# Designing a minibinder against a bacterial cupin

A tryptophan on a strand of the target offers its broad indole ring to the binder, with a proline-rich loop just after it and glutamates nearby. The target is a bacterial cupin type-2 domain-containing protein, and the binder is a helical miniprotein of 71 residues.

Target sequence: MNPVNANIFKNIPDQLPEELIECIFKRDNIQIERIISQGHITPAGQWYDQDWDEWIMLLQGEATLLYEKDRQTFHLIAGDYLLIPAHTRHRVEWTPPGLHTIWLAAHLR

Starting binder: MRERLEDIRERLDGDEFEEAREEYMELYREFREEYGDDESEEMKYYYGLFREIYEKILEVRAEREAARAQR

Folding the sequences together gives this model.
């Protein structure tokens, strides 16, 4: 048997009433999460704003990310990655309805 | 909303693919703001239409990618 801890594409409920965020791995200075979207977007008027860097990678699906500053937009497809610097207000503007969009996120403290 | 979705669907086949795709994403954002977490039959109807149109976007995008790879 191959000693594999898990598969990031497995054990996903078919229907997600809200974004599914799961911690995969955590140490003092790093936390790695699987995030699964299914047509979810950041609610109107809300922004993510963190005191640490966040590295994200899209593994499946696509998404549109928006920074508040200069209203900079990023269109991500599978394989794309992006570093979101500390103190960067950002939100998810779109993810495809019906499709699981799978993100890998690393919080770097 | 139904008429805008039909217009988008038609334009995805033509020279306005990128413009139609951008309008689709904006209309979806408007839809989510209006219906939120509503579970009404109207919400489910429109959500289904948005999903069908996204599948068409994927098909057209795949066709355009294949044509570009050929030449």
């Amino acid at each position: 048997m191959n000693p594999v801890n898990a598969n990031i594409f497995k054990n996903i409920p078919d229907q997600l009433p809200e974004e599914l965020i799961e911690c995969i791995f955590k140490r003092d200075n790093i936390q790695i999460e699987r995030i699964i979207s299914q047509g979810h977007i950041t609610p109107a008027g809300q922004w993510y704003d963190q005191d640490w860097d966040e590295w994200i990678m899209l593994l499946q699906g696509e998404a549109t990310l928006l920074y508040e500053k200069d209203r900079q937009t990023f269109h991500l497809i599978a394989g794309d990655y992006l570093l979101i610097p500390a103190h960067t207000r950002h939100r998810v503007e779109w993810t495809p309805p019906g499709l699981h969009t799978i993100w890998l996120a690393a919080h770097l403290r | 909303m139904r008429e805008r979705l039909e217009d988008i669907r038609e334009r995805l086949d033509g020279d306005e693919f990128e413009e139609a795709r951008e309008e689709y994403m904006e209309l979806y954002r408007e839809f989510r703001e209006e219906y939120g977490d509503d579970e009404s039959e109207e919400m489910k109807y429109y959500y289904g239409l948005f999903r069908e149109i996204y599948e068409k976007i994927l098909e057209v995008r795949a066709e355009r990618e294949a044509a570009r790879a050929q030449r």

All structures and binding effects here are computed estimates that only experiments could confirm.

The binder's helix 2 initially faces the target's Trp94, Glu93, Gly39 and Ile41. Helix 3 lies against the target's loop from Pro96 to Leu99 and reaches its Glu62. Each trial makes replacements in the best binder so far, called the reference, and is compared with it.

## Trial 1: L58Y

What happens when the binder's Leu58, on helix 3, becomes a larger, aromatic tyrosine?

Result: The modelled interface deteriorates. Leu58 only grazes the target's Glu62, and with tyrosine the binder cannot be placed reliably. The ring may fit poorly at this edge, though so faint a contact explains little.

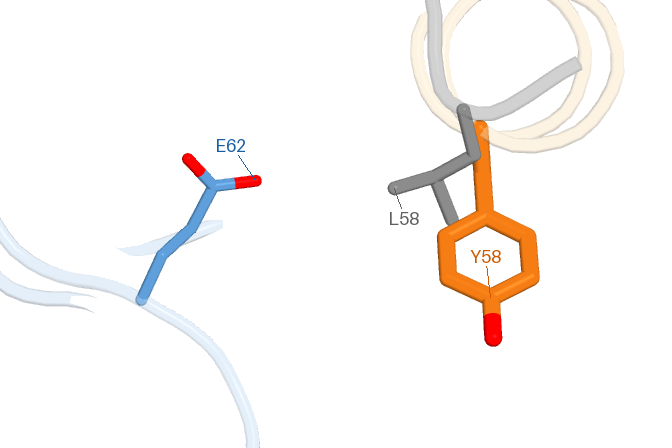
L58Y beside the target's Glu62, with the old side chain gray, the new one orange and target residues blue. These views use one predicted model apiece and draw its polar contacts as dashes; a bond that most other predictions lack is treated as absent in the text.

## Trial 2: R29Q

How does the binder fare with neutral glutamine in place of Arg29 on helix 2?

Result: It is predicted to bind far worse. Arg29 rests against the target's Glu93 and forms a salt bridge with it, while the variant has no dependable binding position. Glutamine is shorter and uncharged, so the lost charge pairing is a likely cause.

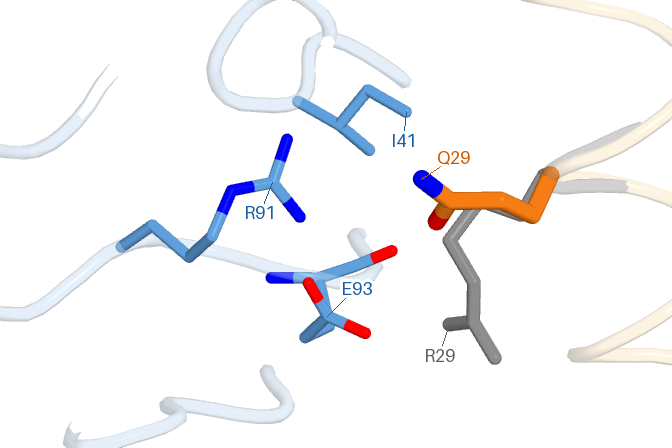
R29Q laid onto the earlier design's pose, with the target's Ile41, Arg91 and Glu93.

## Trial 3: R51M and Y54V

What follows when helix 3 takes methionine for Arg51 and valine for Tyr54?

Result: The modelled interface deteriorates sharply, leaving the binder's placement uncertain. The binder's Arg51 lies against the target's Pro97 and Gly98. Its Tyr54 hydrogen-bonds to the target's Glu62 and also contacts Trp94, Pro96 and Leu99. Valine has neither that reach nor a hydroxyl, which makes it a suspect, but the two replacements are not separated here.

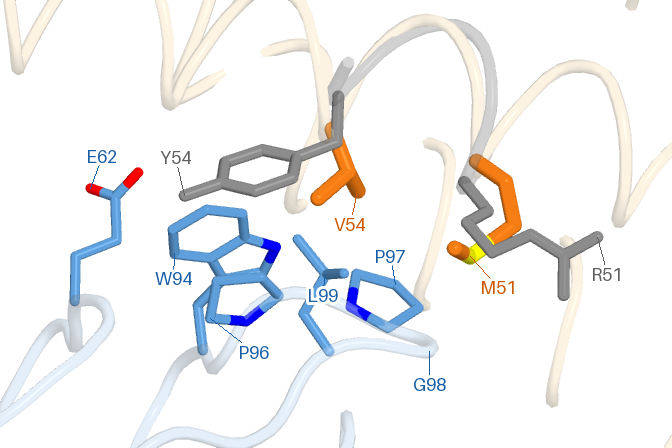
Y54V and R51M with the target's Glu62, Trp94 and Pro96 to Leu99.

## Trial 4: M25K and E33D

On helix 2, what is the effect of turning Met25 into lysine and shortening Glu33 to aspartate?

Result: The modelled interface improves, and this variant becomes the reference. The binder's Lys25 leans on the target's Trp94 as methionine does, plausibly because its long hydrocarbon stem can do the same job. Asp33 brushes the target's Ile41 and Ala44, where Glu33 brushes only Ala44. These small differences do not reveal which replacement helps.

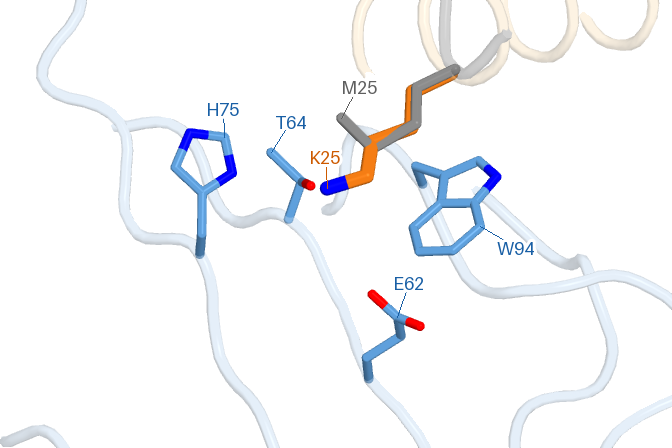
M25K with the target's Glu62, Thr64, His75 and Trp94.

## Trial 5: Y47H and Y54I

What if two helix 3 tyrosines change, Tyr47 to histidine and Tyr54 to isoleucine?

Result: Predicted binding is much worse, and no convincing complex emerges. The binder's Tyr47 sits on the target's Pro97 and hydrogen-bonds to the backbone of Gly98, a reach that histidine may not match. Isoleucine at 54 cannot reproduce the hydrogen bond to the target's Glu62. Either loss could account for the outcome.

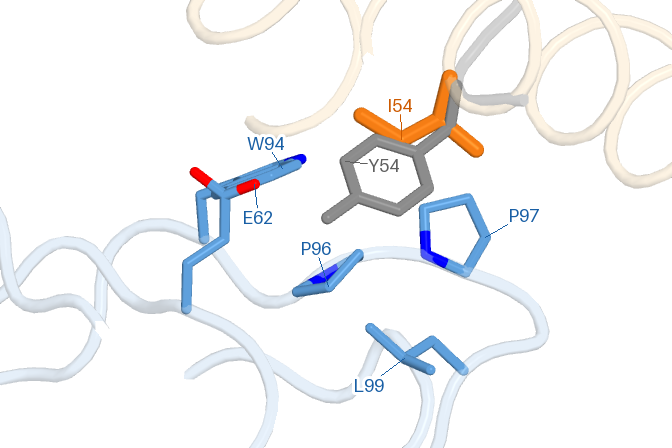
Y54I laid onto the earlier design's pose, with the target's Glu62, Trp94, Pro96, Pro97 and Leu99.

## Trial 6: Y24L and F50L

How does the binder respond to leucine at both Tyr24 on helix 2 and Phe50 on helix 3?

Result: The modelled interface deteriorates greatly, with no trustworthy arrangement of the two chains. The binder's Tyr24 lies against the target's Trp94, and its Phe50 just reaches the target's Pro97. Leucine stays hydrophobic but lacks a flat face, so shape may matter at one or both positions.

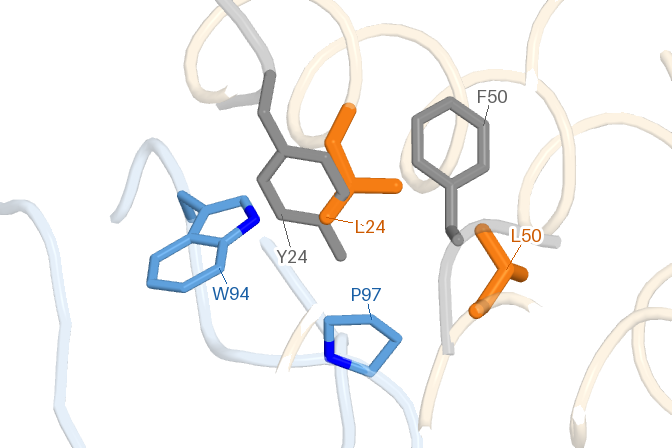
Y24L and F50L with the target's Trp94 and Pro97.

## Trial 7: K25F

What does an aromatic phenylalanine do in place of the binder's Lys25 on helix 2?

Result: The variant is predicted to bind far worse. Lys25 rests on the target's Trp94, whereas the Phe25 binder finds no reliable placement. Since methionine and lysine both fit here, the position seems to suit a slender, flexible chain better than a rigid ring.

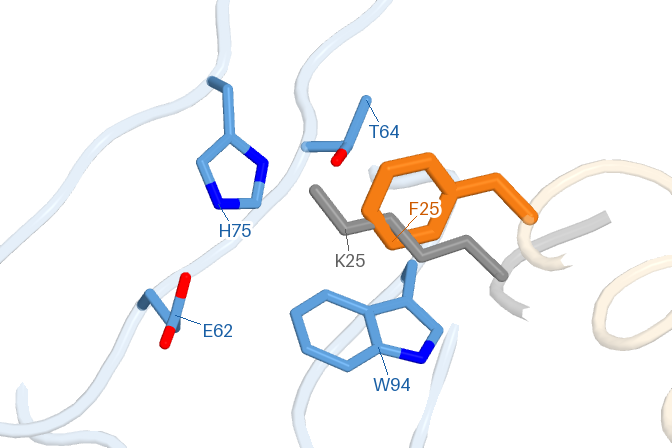
K25F with the target's Glu62, Thr64, His75 and Trp94.

## Trial 8: R32K and Y47F

What comes of two conservative replacements, lysine for Arg32 on helix 2 and phenylalanine for Tyr47 on helix 3?

Result: The modelled interface deteriorates badly, and the binding position becomes doubtful. The binder's Arg32 contacts the target's Ile41 and hydrogen-bonds to the Gly39 backbone. Lysine keeps the charge with less reach. Phenylalanine keeps the ring of Tyr47 but lacks the hydroxyl to bond with the target's Gly98 backbone. The pairing leaves the cause open.

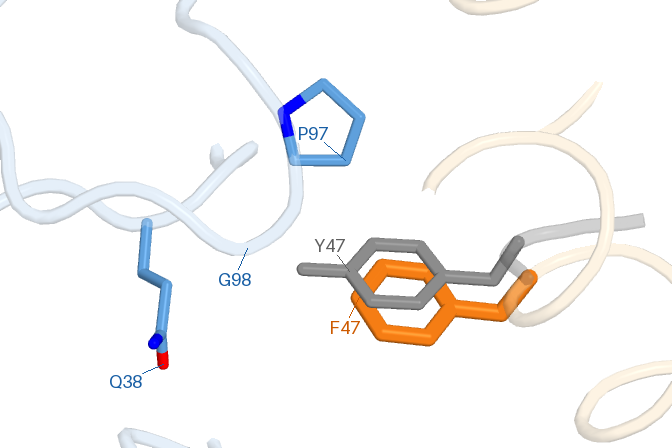
Y47F with the target's Gln38, Pro97 and Gly98.

## Trial 9: E22I and Y28L

How does helix 2 fare when Glu22 becomes isoleucine and Tyr28 becomes leucine?

Result: Predicted binding is far worse, with no credible docking of the variant. The binder's Glu22 hardly meets the target's His75, but its Tyr28 touches the target's Gly39, Trp94 and Pro97 and hydrogen-bonds to the Gly39 backbone. Losing that bridge between loops is the likelier explanation, although neither replacement is tested alone.

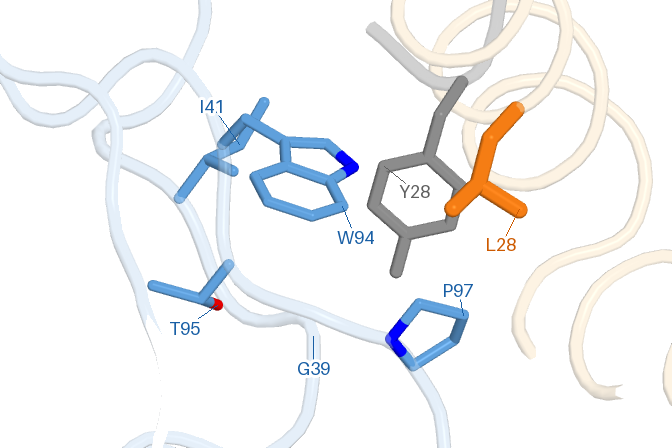
Y28L with the target's Gly39, Ile41, Trp94, Thr95 and Pro97.

## Trial 10: R51V

What happens when the binder's long, charged Arg51 on helix 3 shrinks to valine?

Result: The binder is predicted to bind better, and Val51 joins the reference. Valine contacts the target's Pro97 and Gly98, just as arginine does. That stretch has no charged side chain, so a compact nonpolar group may cover it at less cost. Arginine's dispensability also points toward Y54V as the trouble in trial 3.

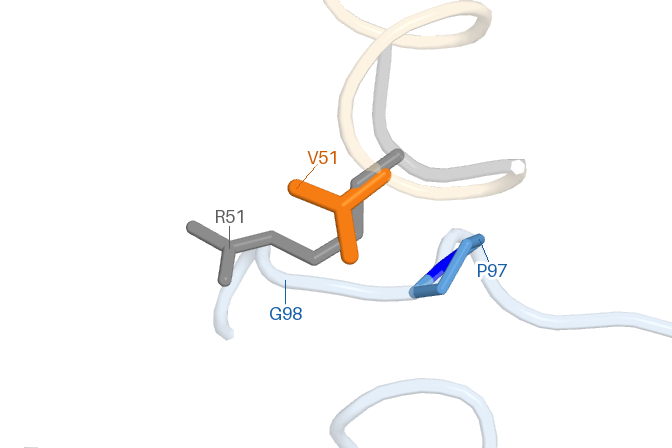
R51V with the target's Pro97 and Gly98.

## Trial 11: R32M

What is the effect of uncharged methionine in place of Arg32 on helix 2?

Result: The modelled interface is essentially unchanged, so the reference stays. In this reference, the binder's Arg32 no longer bonds to the target's Gly39 and simply rests on Ile41. Methionine does likewise, suggesting that this contact depends on the chain more than the charge.

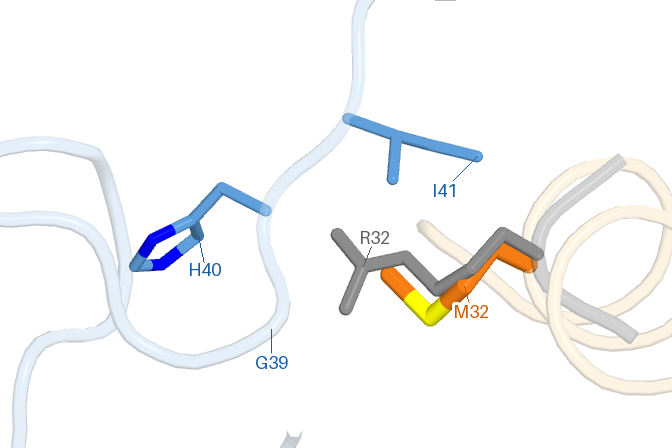
R32M with the target's Gly39, His40 and Ile41.

## Trial 12: Y24D

How does the binder respond when Tyr24 on helix 2 becomes a small, acidic aspartate?

Result: The modelled interface improves, and Asp24 is carried forward. It only skims the target's Trp94, on which tyrosine rests, but other binder residues gain contacts: Arg21 with the target's Trp94, Arg32 with His40, and Phe50 with Pro97. Removing the ring may let these neighbours settle closer.

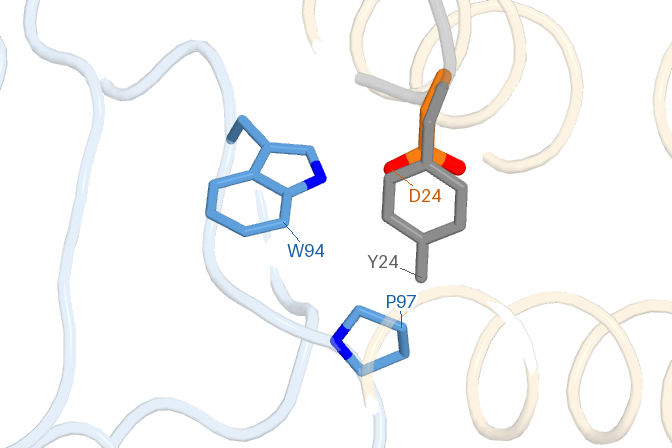
Y24D with the target's Trp94 and Pro97.

## Trial 13: F50I

What if the binder's Phe50 on helix 3 becomes a branched isoleucine?

Result: The modelled interface deteriorates severely. Phe50 now lies against the target's Pro97, and with isoleucine the complex loses any well-defined arrangement. Aromatic faces pack well on proline rings, which could explain both this result and the one with leucine in trial 6.

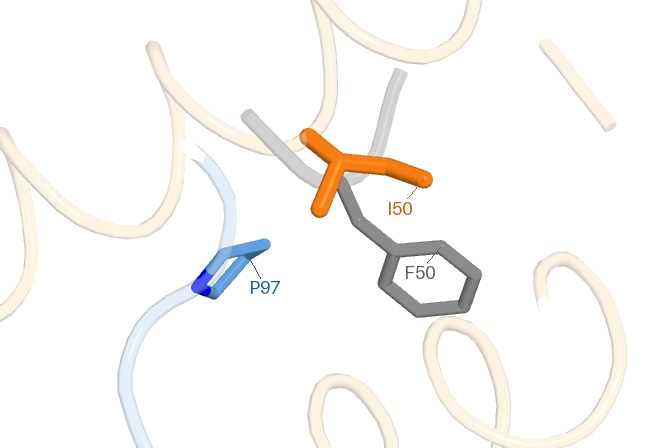
F50I with the target's Pro97.

## Trial 14: R21F and R32K

What follows when helix 2 takes phenylalanine for Arg21 and lysine for Arg32?

Result: Predicted binding is better, and both replacements enter the reference. The binder's Arg21 contacts the target's Trp94 and forms a salt bridge with Glu62. Phe21 gives up that bridge but lies against both His75 and Trp94, so ring packing may outweigh the lost charge. Lys32 keeps contact with the target's Ile41 and drops His40. This trial alone cannot divide the credit.

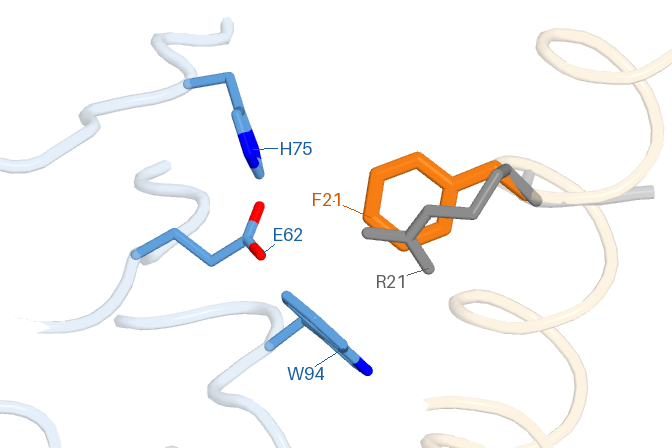
R21F with the target's Glu62, His75 and Trp94.

## Trial 15: Y28G and K32I

What happens on helix 2 when Tyr28 becomes glycine and Lys32 becomes isoleucine?

Result: The variant is predicted to bind much worse. The binder's Gly28 keeps only a faint touch on the target's Pro97, losing Gly39 and Trp94, while Ile32 shifts from the target's Ile41 to Gly39 and Pro97. Val51 gains contact with the target's Gly98 and Leu99, but polar links disappear from binder to target: Lys25 to Thr64, Arg29 to Glu93, and Tyr47 to Gly98. The helices may be shifting into the space tyrosine leaves, though isoleucine could contribute.

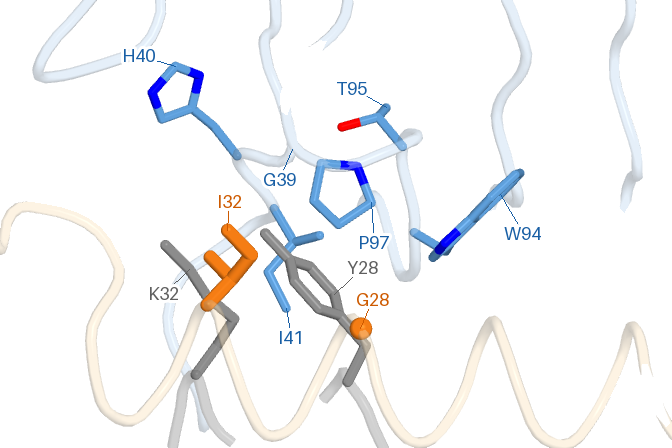
Y28G and K32I with the target's Gly39 to Ile41, Trp94, Thr95 and Pro97.

## Trial 16: R61H

How does histidine perform in place of the binder's Arg61 on helix 3?

Result: The modelled interface deteriorates. Arg61 forms a salt bridge with the target's Glu62, which His61 scarcely reaches. Being shorter and mostly uncharged, histidine is probably a poor partner for that carboxylate.

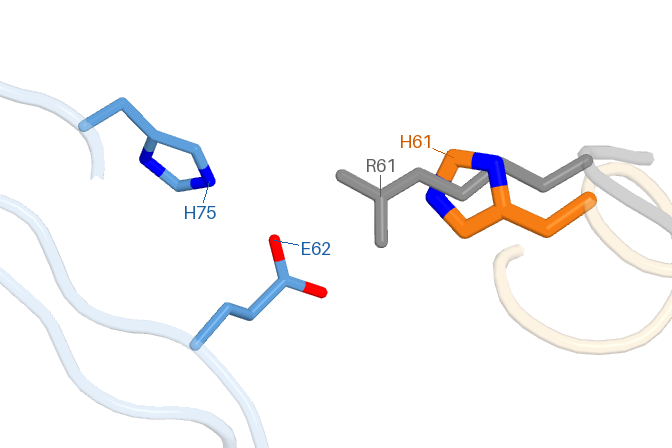
R61H with the target's Glu62 and His75.

## Trial 17: K32R

What happens when the binder's Lys32 on helix 2 returns to arginine?

Result: Predicted binding stays about the same, and the reference keeps lysine. Both side chains rest on the target's Ile41. The binder's Asp33 and Val51 gain contacts with the target's Ala44 and Gly98, respectively, while Phe21 loses the target's His75 and Lys25 its bond to Thr64. This neutral reversal suggests that R21F supplies the gain in trial 14, and that Y47F is the costlier replacement in trial 8.

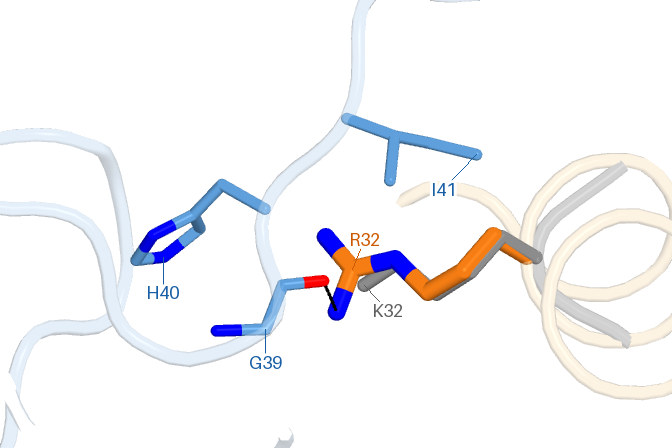
K32R with the target's Gly39, His40 and Ile41.

## The final design

The best design is the one from trial 14, carrying R21F, Y24D, M25K, R32K, E33D and R51V. It is predicted to bind far better than the starting binder, and its interface is modelled with confidence.

Final binder: MRERLEDIRERLDGDEFEEAFEEDKELYREFKDEYGDDESEEMKYYYGLFVEIYEKILEVRAEREAARAQR

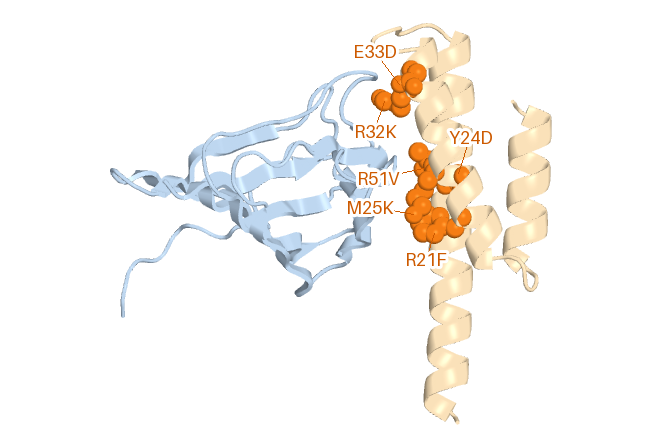
The whole final complex, with the target pale blue, the binder pale orange and side chains that differ from the start as orange spheres.

## What this target wants from a binder

The predictions favor a binder that surrounds the target's Trp94 and Pro97 with well-fitted side chains. Binder positions 21 and 50 suit phenylalanine, the first against the target's His75 and Trp94, the second against Pro97. Tyrosines at binder positions 28, 47 and 54 combine ring packing with hydrogen bonds to the target's Gly39 backbone, Gly98 backbone and Glu62, respectively. Every variant that replaces one is predicted to bind far worse, though each also carries another replacement.

Around this centre, the predictions favor the binder's Arg29 and Arg61 as partners for the target's Glu93 and Glu62. Binder position 25 suits a flexible chain such as lysine, which lies on the target's Trp94 and bonds to Thr64. Smaller residues do well at 24 and 51, namely aspartate and valine, while 32 accepts arginine, lysine or methionine against the target's Ile41.

The changes to avoid, by these predictions, are phenylalanine at binder position 25, tyrosine at 58, an aliphatic side chain at 50, and replacements that give up the tyrosine hydrogen bonds or the salt bridges at 29 and 61.